Mutating a minibinder against a FYVE-type domain-containing protein

The target is a FYVE-type domain-containing protein from Chromadorea.

Target sequence: MFLQNFAELSINYEQNAHKLEECEKALEELGCNLSESKLKIIEMQEELLPLSDAQWENDANVENCKRCNIQFSVSKRRHHCRKCGSIFCNSCSSARLKLPSNAKPVRVCLPCYNYLQNRQNCVPNE

Starting binder sequence: GLTEDERDYRQDTRDFRATVQGHIRSLQREHAEVMREIAETQAEIAAARASGASGAKLRRLLAKLNSLLLDKAFIEAKLAIYRERLANVN

A model of the two together, with the target as the first chain:
């Protein structure tokens, strides 16, 4: 009678200890999964931000080249830089560069051309 | 000159449209693949629940589903950007 109650309590304790261990393992797994999801979201946001920020400028409200300020006319056509989306004259955007998302070289403005070429010219020290 | 400048503009516009349309088509194929994987994973979850599968198995399947739902949202965000660019050309 007294020994039987002790044996039942001991069994219940061991069953509860096992359940607690299983819950602790589940919590660790869920914590890891949450951390991985947060990292994935951050990486996705970092990829999307440059695409969203490089919006194609609207022709209707742009009267001058962003670099040289020459006024657009029937003889001076607006052109978009494929890197930054801003509007330039032909002279300020005549360069062509291969961008990662494009099958062939595309029009870029002189500022973007210089920026991208300078990054490619970085060489480790000797 | 005027004719050369207009020719460059027209060629650049054609090339840009083709590039953006190619991206949209590629993303549409990826979207269809992800949607199929989502449906398959949802069926696996339903089958696991019906069979009394372990909590660890269910958590693994739910983590897979969550990752696929993030992929879907990412593809849809890209599609929205490229479709807007295509609509704003000329």
């Amino acid at each position: 009678m007294f020994l039987q109650n002790f044996a039942e309590l001991s069994i219940n304790y061991e069953q509860n200890a096992h359940k607690l261990e299983e819950c602790e393992k589940a919590l660790e797994e869920l914590g890891c999964n949450l951390s991985e999801s947060k990292l994935k979201i951050i990486e996705m946001q970092e990829e999307l931000l440059p695409l969203s920020d490089a919006q194609w400028e609207n022709d209707a409200n742009v009267e001058n080249c962003k670099r040289c300020n020459i006024q657009f006319s029937v003889s001076k056509r607006r052109h978009h830089c494929r890197k930054c989306g801003s509007i330039f004259c032909n002279s300020c955007s005549s360069a062509r560069l291969k961008l990662p998302s494009n099958a062939k070289p595309v029009r870029v403005c002189l500022p973007c051309y210089n920026y991208l070429q300078n990054r490619q010219n970085c060489v480790p020290n000797e | 000159g005027l004719t050369e400048d207009e020719r460059d503009y027209r060629q650049d516009t054609r090339d840009f449209r083709a590039t953006v349309q190619g991206h949209i088509r590629s993303l549409q194929r990826e979207h269809a693949e992800v949607m199929r994987e989502i449906a398959e994973t949802q069926a696996e979850i339903a089958a696991a629940r019906a069979s009394g599968a372990s909590g660890a198995k269910l958590r693994r399947l739910l983590a897979k589903l969550n990752s696929l739902l993030l992929d879907k949202a990412f593809i849809e965000a890209k599609l929205a950007i490229y479709r807007e660019r295509l609509a704003n050309v000329n």

Every structure here, and every gain, loss or lack of change in binding, is a computed estimate rather than a measurement.

Is the binder predicted to be weaker or stronger with glutamate in place of its Asp5? Weaker. In the binder's first helix, Asp5 hydrogen-bonds to the target's His79 and to the backbone of target Arg77. Glutamate rests against Arg77 but makes neither bond, so its extra carbon probably carries the acid past its partners. The starting design remains the template, the best design so far, on which each new variant is built.

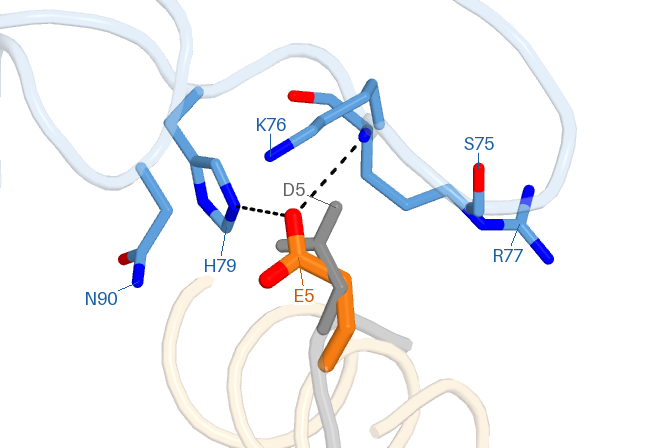
Glutamate (orange) in place of binder Asp5 (gray), with target residues including Arg77 and His79 in blue. Each close-up shows one of several predicted models, with close polar atoms joined by dashes; the discussion ignores those that don't recur across predictions.

Would histidine in place of Phe16, aspartate in place of Thr19 and glutamine in place of Arg85 change the binder's predicted affinity? Yes, it rises. His16 keeps the old ring's contacts with target Trp56 and Arg82 and adds a hydrogen bond to Trp56. Asp19 adds one to target Asn102, while Gln85 retains the bond to the backbone of target Leu51 and also meets Gln55. Better polar pairing may explain the gain, though this variant cannot apportion the credit. All three mutations enter the template.

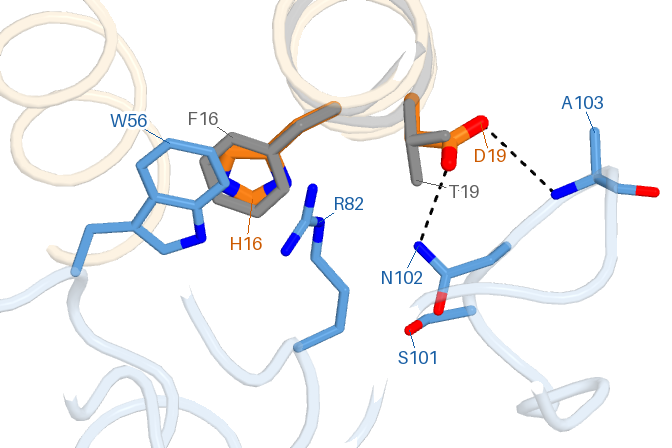
Histidine and aspartate in place of binder Phe16 and Thr19, near target Trp56, Arg82 and Asn102.

Can you tell whether alanine in place of the binder's Glu33 loses or gains affinity? Neither is predicted. Both side chains lack any lasting contact with the target, which probably explains the indifference. The template keeps Glu33.

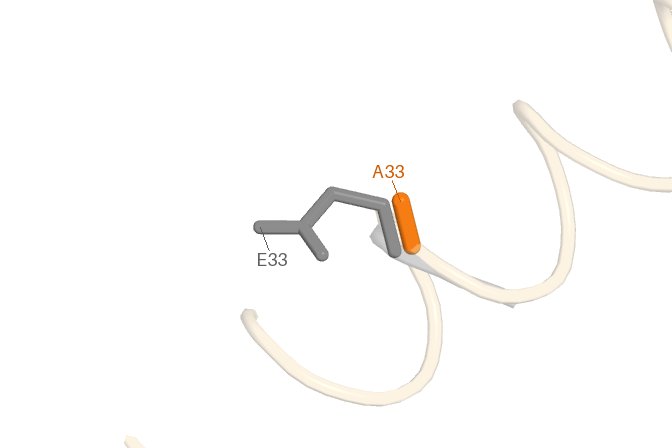
Alanine in place of binder Glu33, with no target residue near enough to show.

Should methionine in place of the binder's Asn88 count as a gain in binding? No, the modelled effect is about neutral. Near the end of the second helix, Asn88 only grazes target Gln55 and Trp56. Methionine settles against target Asn58 instead, to no evident advantage, and is not kept.

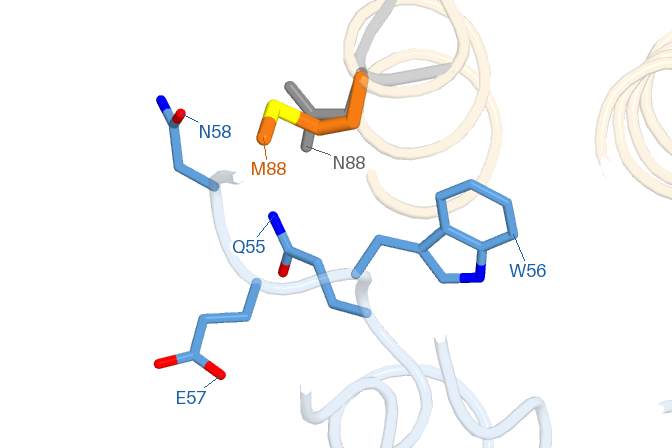
Methionine in place of binder Asn88, beside target Gln55, Trp56 and Asn58.

Is the variant with arginine in place of Ala56 predicted to bind more strongly? No, it appears comparable. The binder's alanine hardly reaches target Glu29, whereas arginine forms a salt bridge with it. Binder Arg59 already pairs with that glutamate, so a second positive charge may have little to add. Ala56 stays.

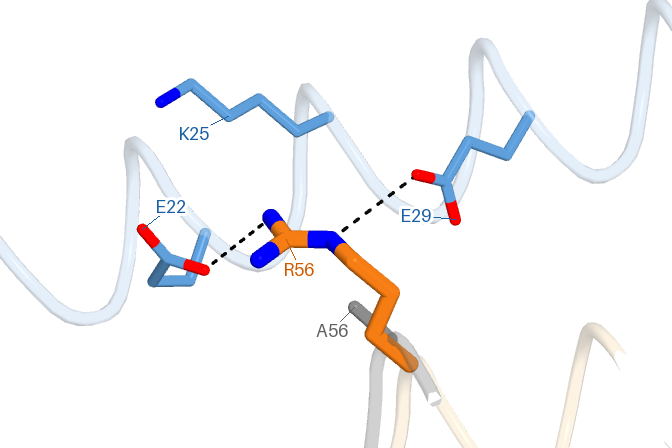
Arginine in place of binder Ala56, near target Glu22, Lys25 and Glu29.

Does a variant with glycine in place of Asp8, phenylalanine in place of His16 and arginine in place of Lys78 bind more weakly or more strongly? More weakly, by prediction. Binder position 8 is marginal to the interface either way, although glycine generally destabilizes a helix. Phe16 gives up the hydrogen bond to target Trp56, and Arg78 keeps the salt bridge with target Glu47 but leaves Leu48. Other contacts shift too, so no single mutation can be blamed, and none is kept.

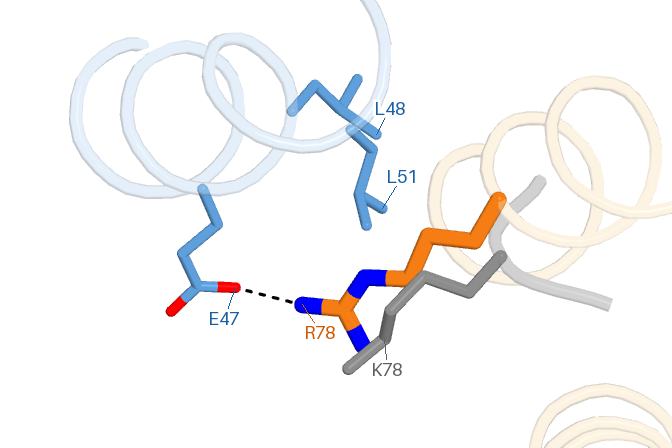
Arginine in place of binder Lys78, beside target Glu47, Leu48 and Leu51.

Weaker or stronger: the binder with serine in place of His23? Neither, in the prediction. His23 lies against target Ser101 and hydrogen-bonds to its backbone. Serine loses that contact, and the bond from binder His16 to target Trp56 also disappears. The contacts do not explain why this costs so little. The template is unchanged.

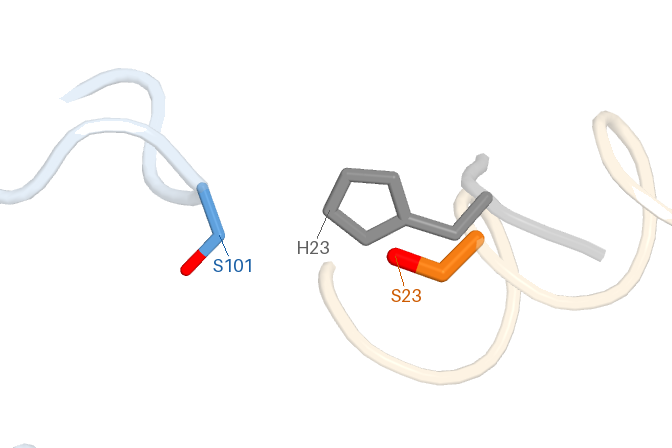
Serine in place of binder His23, with target Ser101.

Would methionine in place of Arg59 leave the binder holding the target any differently? Yes, it is expected to bind more weakly. Methionine preserves the contacts with target Ala26 and Leu30 but cannot form the salt bridge to Glu29. Binder Arg60 takes over that pairing, apparently without making up the loss, which suggests that the placement of the charge matters. Arg59 stays.

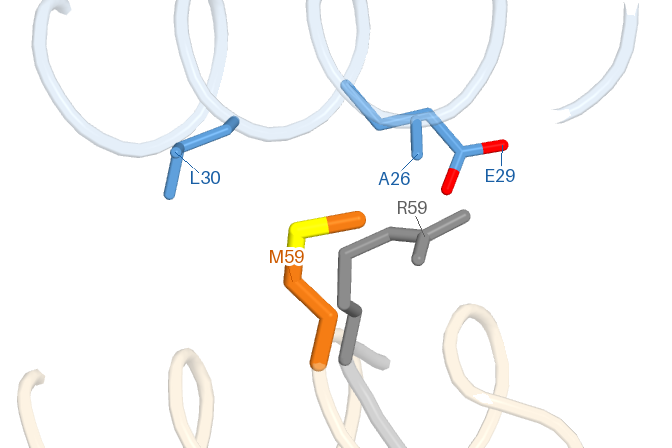
Methionine in place of binder Arg59, beside target Ala26, Glu29 and Leu30.

Can you say whether the binder loses or gains affinity with histidine in place of Phe74 and glutamine in place of both Glu84 and Asn88? Predicted affinity is about the same. His74 still covers target Met44 and Leu48 and now hydrogen-bonds to Glu47. Gln84 largely withdraws from target Gln55, while Gln88 bonds to that residue and to the backbone of Trp56. New polar bonds may merely repay the cost of shedding water. The template stands.

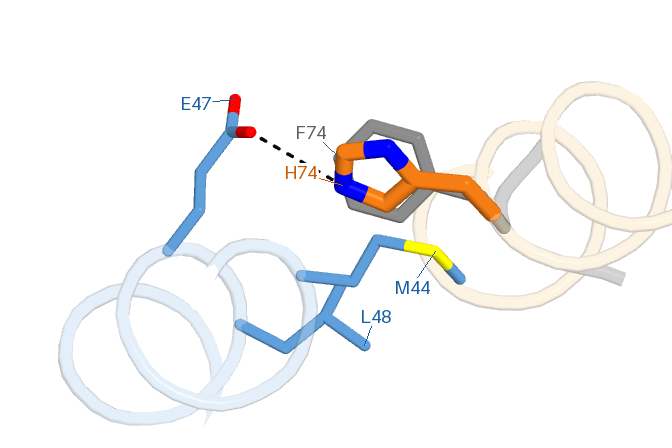
Histidine in place of binder Phe74, among target Met44, Glu47 and Leu48.

Should we expect a gain from a binder with glutamine in place of His23, glycine in place of Ala63 and aspartate in place of Asn66? No, it is predicted to lose binding. Gln23 keeps the bond to the backbone of target Ser101, but Gly63 loses a faint contact with target Asn33, and Asp66 loses the hydrogen bond to target Ser37. Since position 23 tolerates serine, suspicion falls on the other two mutations, though neither is tested alone. All three are dropped.

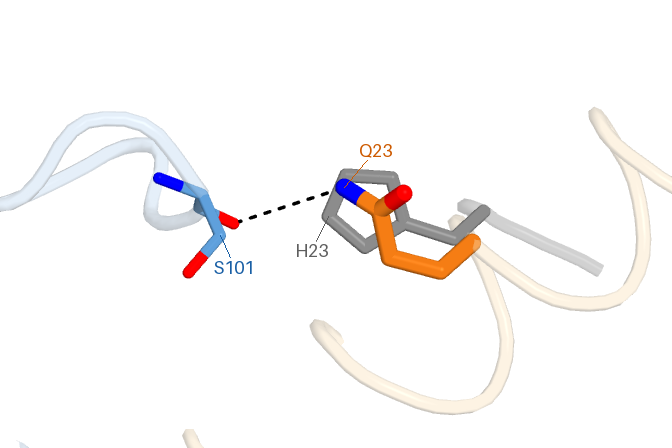
Glutamine in place of binder His23, with target Ser101.

Is a variant with arginine in place of Gln21, histidine in place of Phe74 and glutamine in place of Asn88 predicted to bind more strongly? No, it looks comparable. Binder position 21 makes no persistent contact with either side chain. His74 again hydrogen-bonds to target Glu47, and Gln88 to target Gln55 and the Trp56 backbone, while binder His16 switches its bond from target Trp56 to Arg82. These exchanges seem to balance, and the template stays as it is.

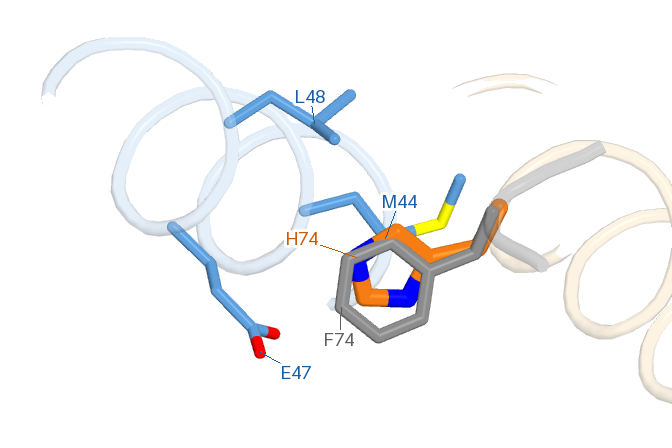
Histidine in place of binder Phe74, with target Met44, Glu47 and Leu48.

Does histidine in place of the binder's Thr13 weaken or strengthen binding? It strengthens predicted binding. Threonine only brushes target Trp56, whereas the larger histidine ring lies against it, plausibly covering more of its aromatic surface. Elsewhere, binder Tyr9 gains contact with target Arg78, and binder Ile81 with target Leu48. His13 joins the template.

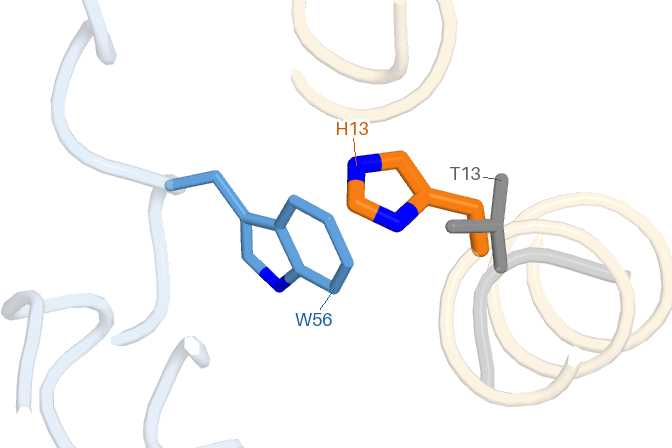
Histidine in place of binder Thr13, beside target Trp56.

Weaker or stronger: the binder with glutamate in place of Asp8? Neither, as computed. In the current template Asp8 forms a salt bridge with target Arg107, and glutamate does the same. A long, flexible arginine can probably accommodate either acid. Asp8 is retained.

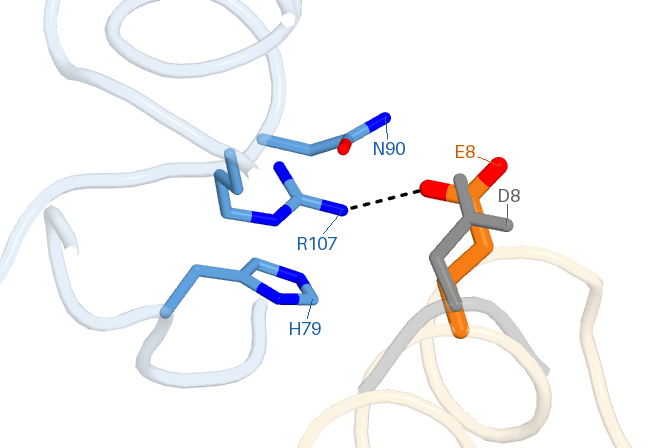
Glutamate in place of binder Asp8, near target His79, Asn90 and Arg107.

Would glutamate in place of the binder's Asp71 make any difference to binding? No, essentially none is predicted. Glutamate loses the salt bridge with target Lys40 and only skims Met44, and binder Ser67 also loses its hydrogen bonding to Lys40. These polar links may therefore be worth less than they look. The template keeps Asp71.

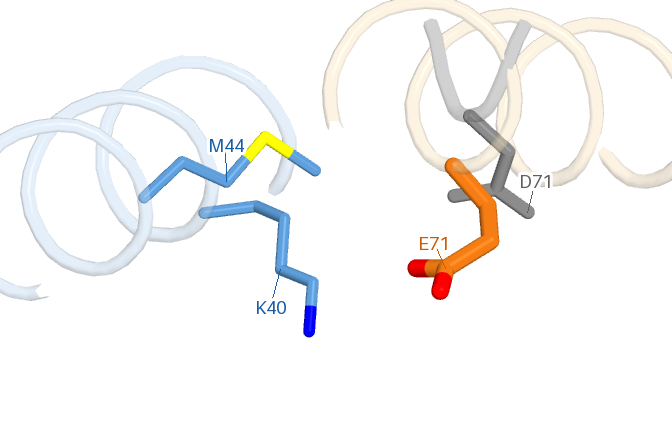
Glutamate in place of binder Asp71, near target Lys40 and Met44.

Can you judge whether the binder loses or gains affinity with serine in place of Asp19, threonine in place of Phe74 and methionine in place of Ile81? It suffers a large predicted loss. The variant cannot be placed reliably on the target, so its contacts are unknown. In the template, Asp19 bonds to target Asn102, Phe74 covers target Met44, Glu47 and Leu48, and Ile81 sits against target Leu48, Leu51 and Ser52. Disturbing that largely hydrophobic patch in two places is a plausible cause, but unproven. None of the mutations is kept.

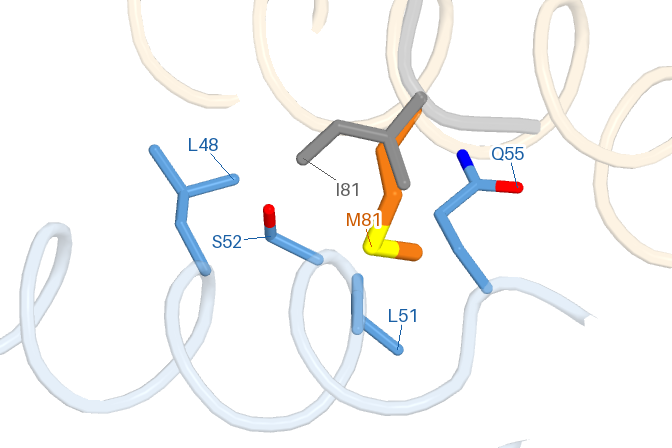
Methionine in place of binder Ile81, laid onto the template's pose near target Leu48, Leu51, Ser52 and Gln55.

Should alanine in place of the binder's Val20 be considered a gain-of-binding mutation? Yes, modelled binding improves. Neither residue makes lasting contact with the target, so direct contacts offer no explanation. Binder Val89 gains contact with target Trp56 while a few contacts elsewhere lapse, so the smaller side chain may let the helices settle differently. Ala20 goes into the template.

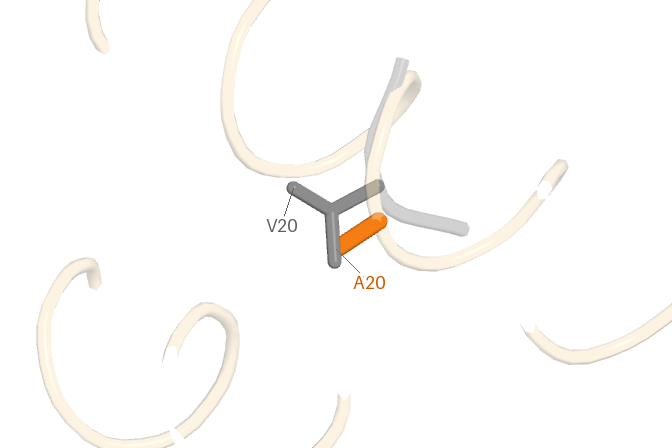
Alanine in place of binder Val20, with no target residue near enough to show.

Is the variant with phenylalanine in place of His16 predicted to bind more strongly? No, it appears to bind far more weakly. Phenylalanine touches target Trp56 and Arg82 but loses the hydrogen bond to Trp56, and binder Asp12 loses its salt bridge to Arg82, which pairs with binder Asp19 instead. This lone mutation shows that the template favors histidine here. The Trp56 bond is unlikely to be the whole reason, since earlier variants lose it harmlessly while keeping histidine; the smaller, polar ring may suit the whole neighborhood better. His16 stays.

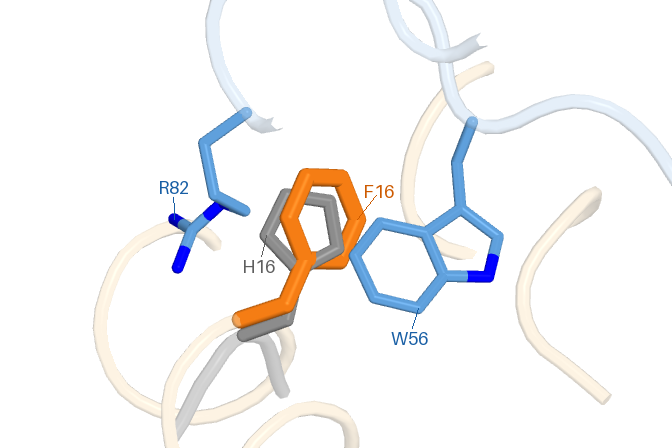
Phenylalanine in place of binder His16, beside target Trp56 and Arg82.

Do lysine in place of Glu6, valine in place of Ile81 and phenylalanine in place of Gln85 weaken or strengthen the binder's hold? They are predicted to weaken it greatly. Lys6 forfeits the salt bridge with target Arg77 and brings a like charge near it. Val81 keeps the contacts with target Leu51 and Gln55, while Phe85 lies against target Ala54 and Gln55 without the former hydrogen bond to Gln55. The charge reversal is a natural suspect, but it is not isolated. The template is unchanged.

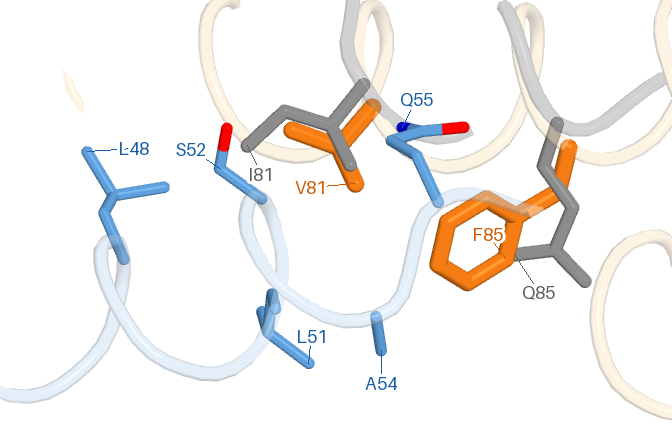
Valine and phenylalanine in place of binder Ile81 and Gln85, near target Leu51, Ala54 and Gln55.

Weaker or stronger: the binder with alanine in place of Glu84? Neither, as predicted binding holds steady. Glu84 leans on target Gln55, which alanine scarcely reaches, so that contact seems to contribute little. Glu84 stays.

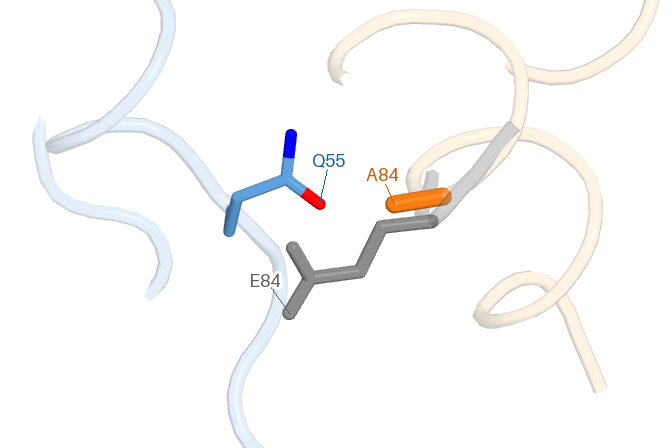
Alanine in place of binder Glu84, with target Gln55.

The best design overall carries His13, His16, Asp19, Ala20 and Gln85. It is predicted to bind far better than the starting design, and its interface is modelled with confidence.

Final binder sequence: GLTEDERDYRQDHRDHRADAQGHIRSLQREHAEVMREIAETQAEIAAARASGASGAKLRRLLAKLNSLLLDKAFIEAKLAIYREQLANVN

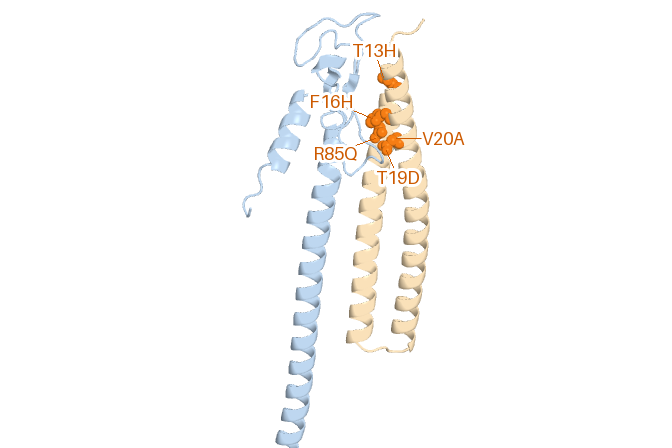
The whole final complex, with the target pale blue, the binder pale orange and the side chains that differ from the start as orange spheres.

What, then, does this target want from a binder? Along the first helix, the predictions favor acids facing the target's basic residues: Asp5 and Glu6 at Arg77, Asp12 among Arg82, Arg96 and Arg107, and Asp15 at Lys104, although Asp12 and Asp15 are never mutated. Position 5 prefers the short aspartate, whereas position 8 accepts either acid. Histidines at 13 and 16 are favored against target Trp56, and alanine does better than valine at 20 without any lasting target contact.

Along the second helix, the predictions favor arginine at 59 opposite target Glu29. The binder's hydrophobic Leu70, Phe74, Ala77 and Ile81 cover the target's Ile41, Met44, Leu48 and Leu51, with histidine tolerated at 74 in the combinations tried. Binder Asn66 and Gln85 supply hydrogen bonds on either side of this patch.

The predictions argue against lengthening the binder's Asp5, putting phenylalanine at 16 or removing the charge at 59. Less certainly, because these mutations come in groups, they discourage glycine within the helices, lysine at 6, aspartate at 66, and changing Phe74 and Ile81 together. Extra contacts from positions 56 and 88 bring no computed benefit, so a new salt bridge or hydrogen bond is not by itself a reason to expect tighter binding.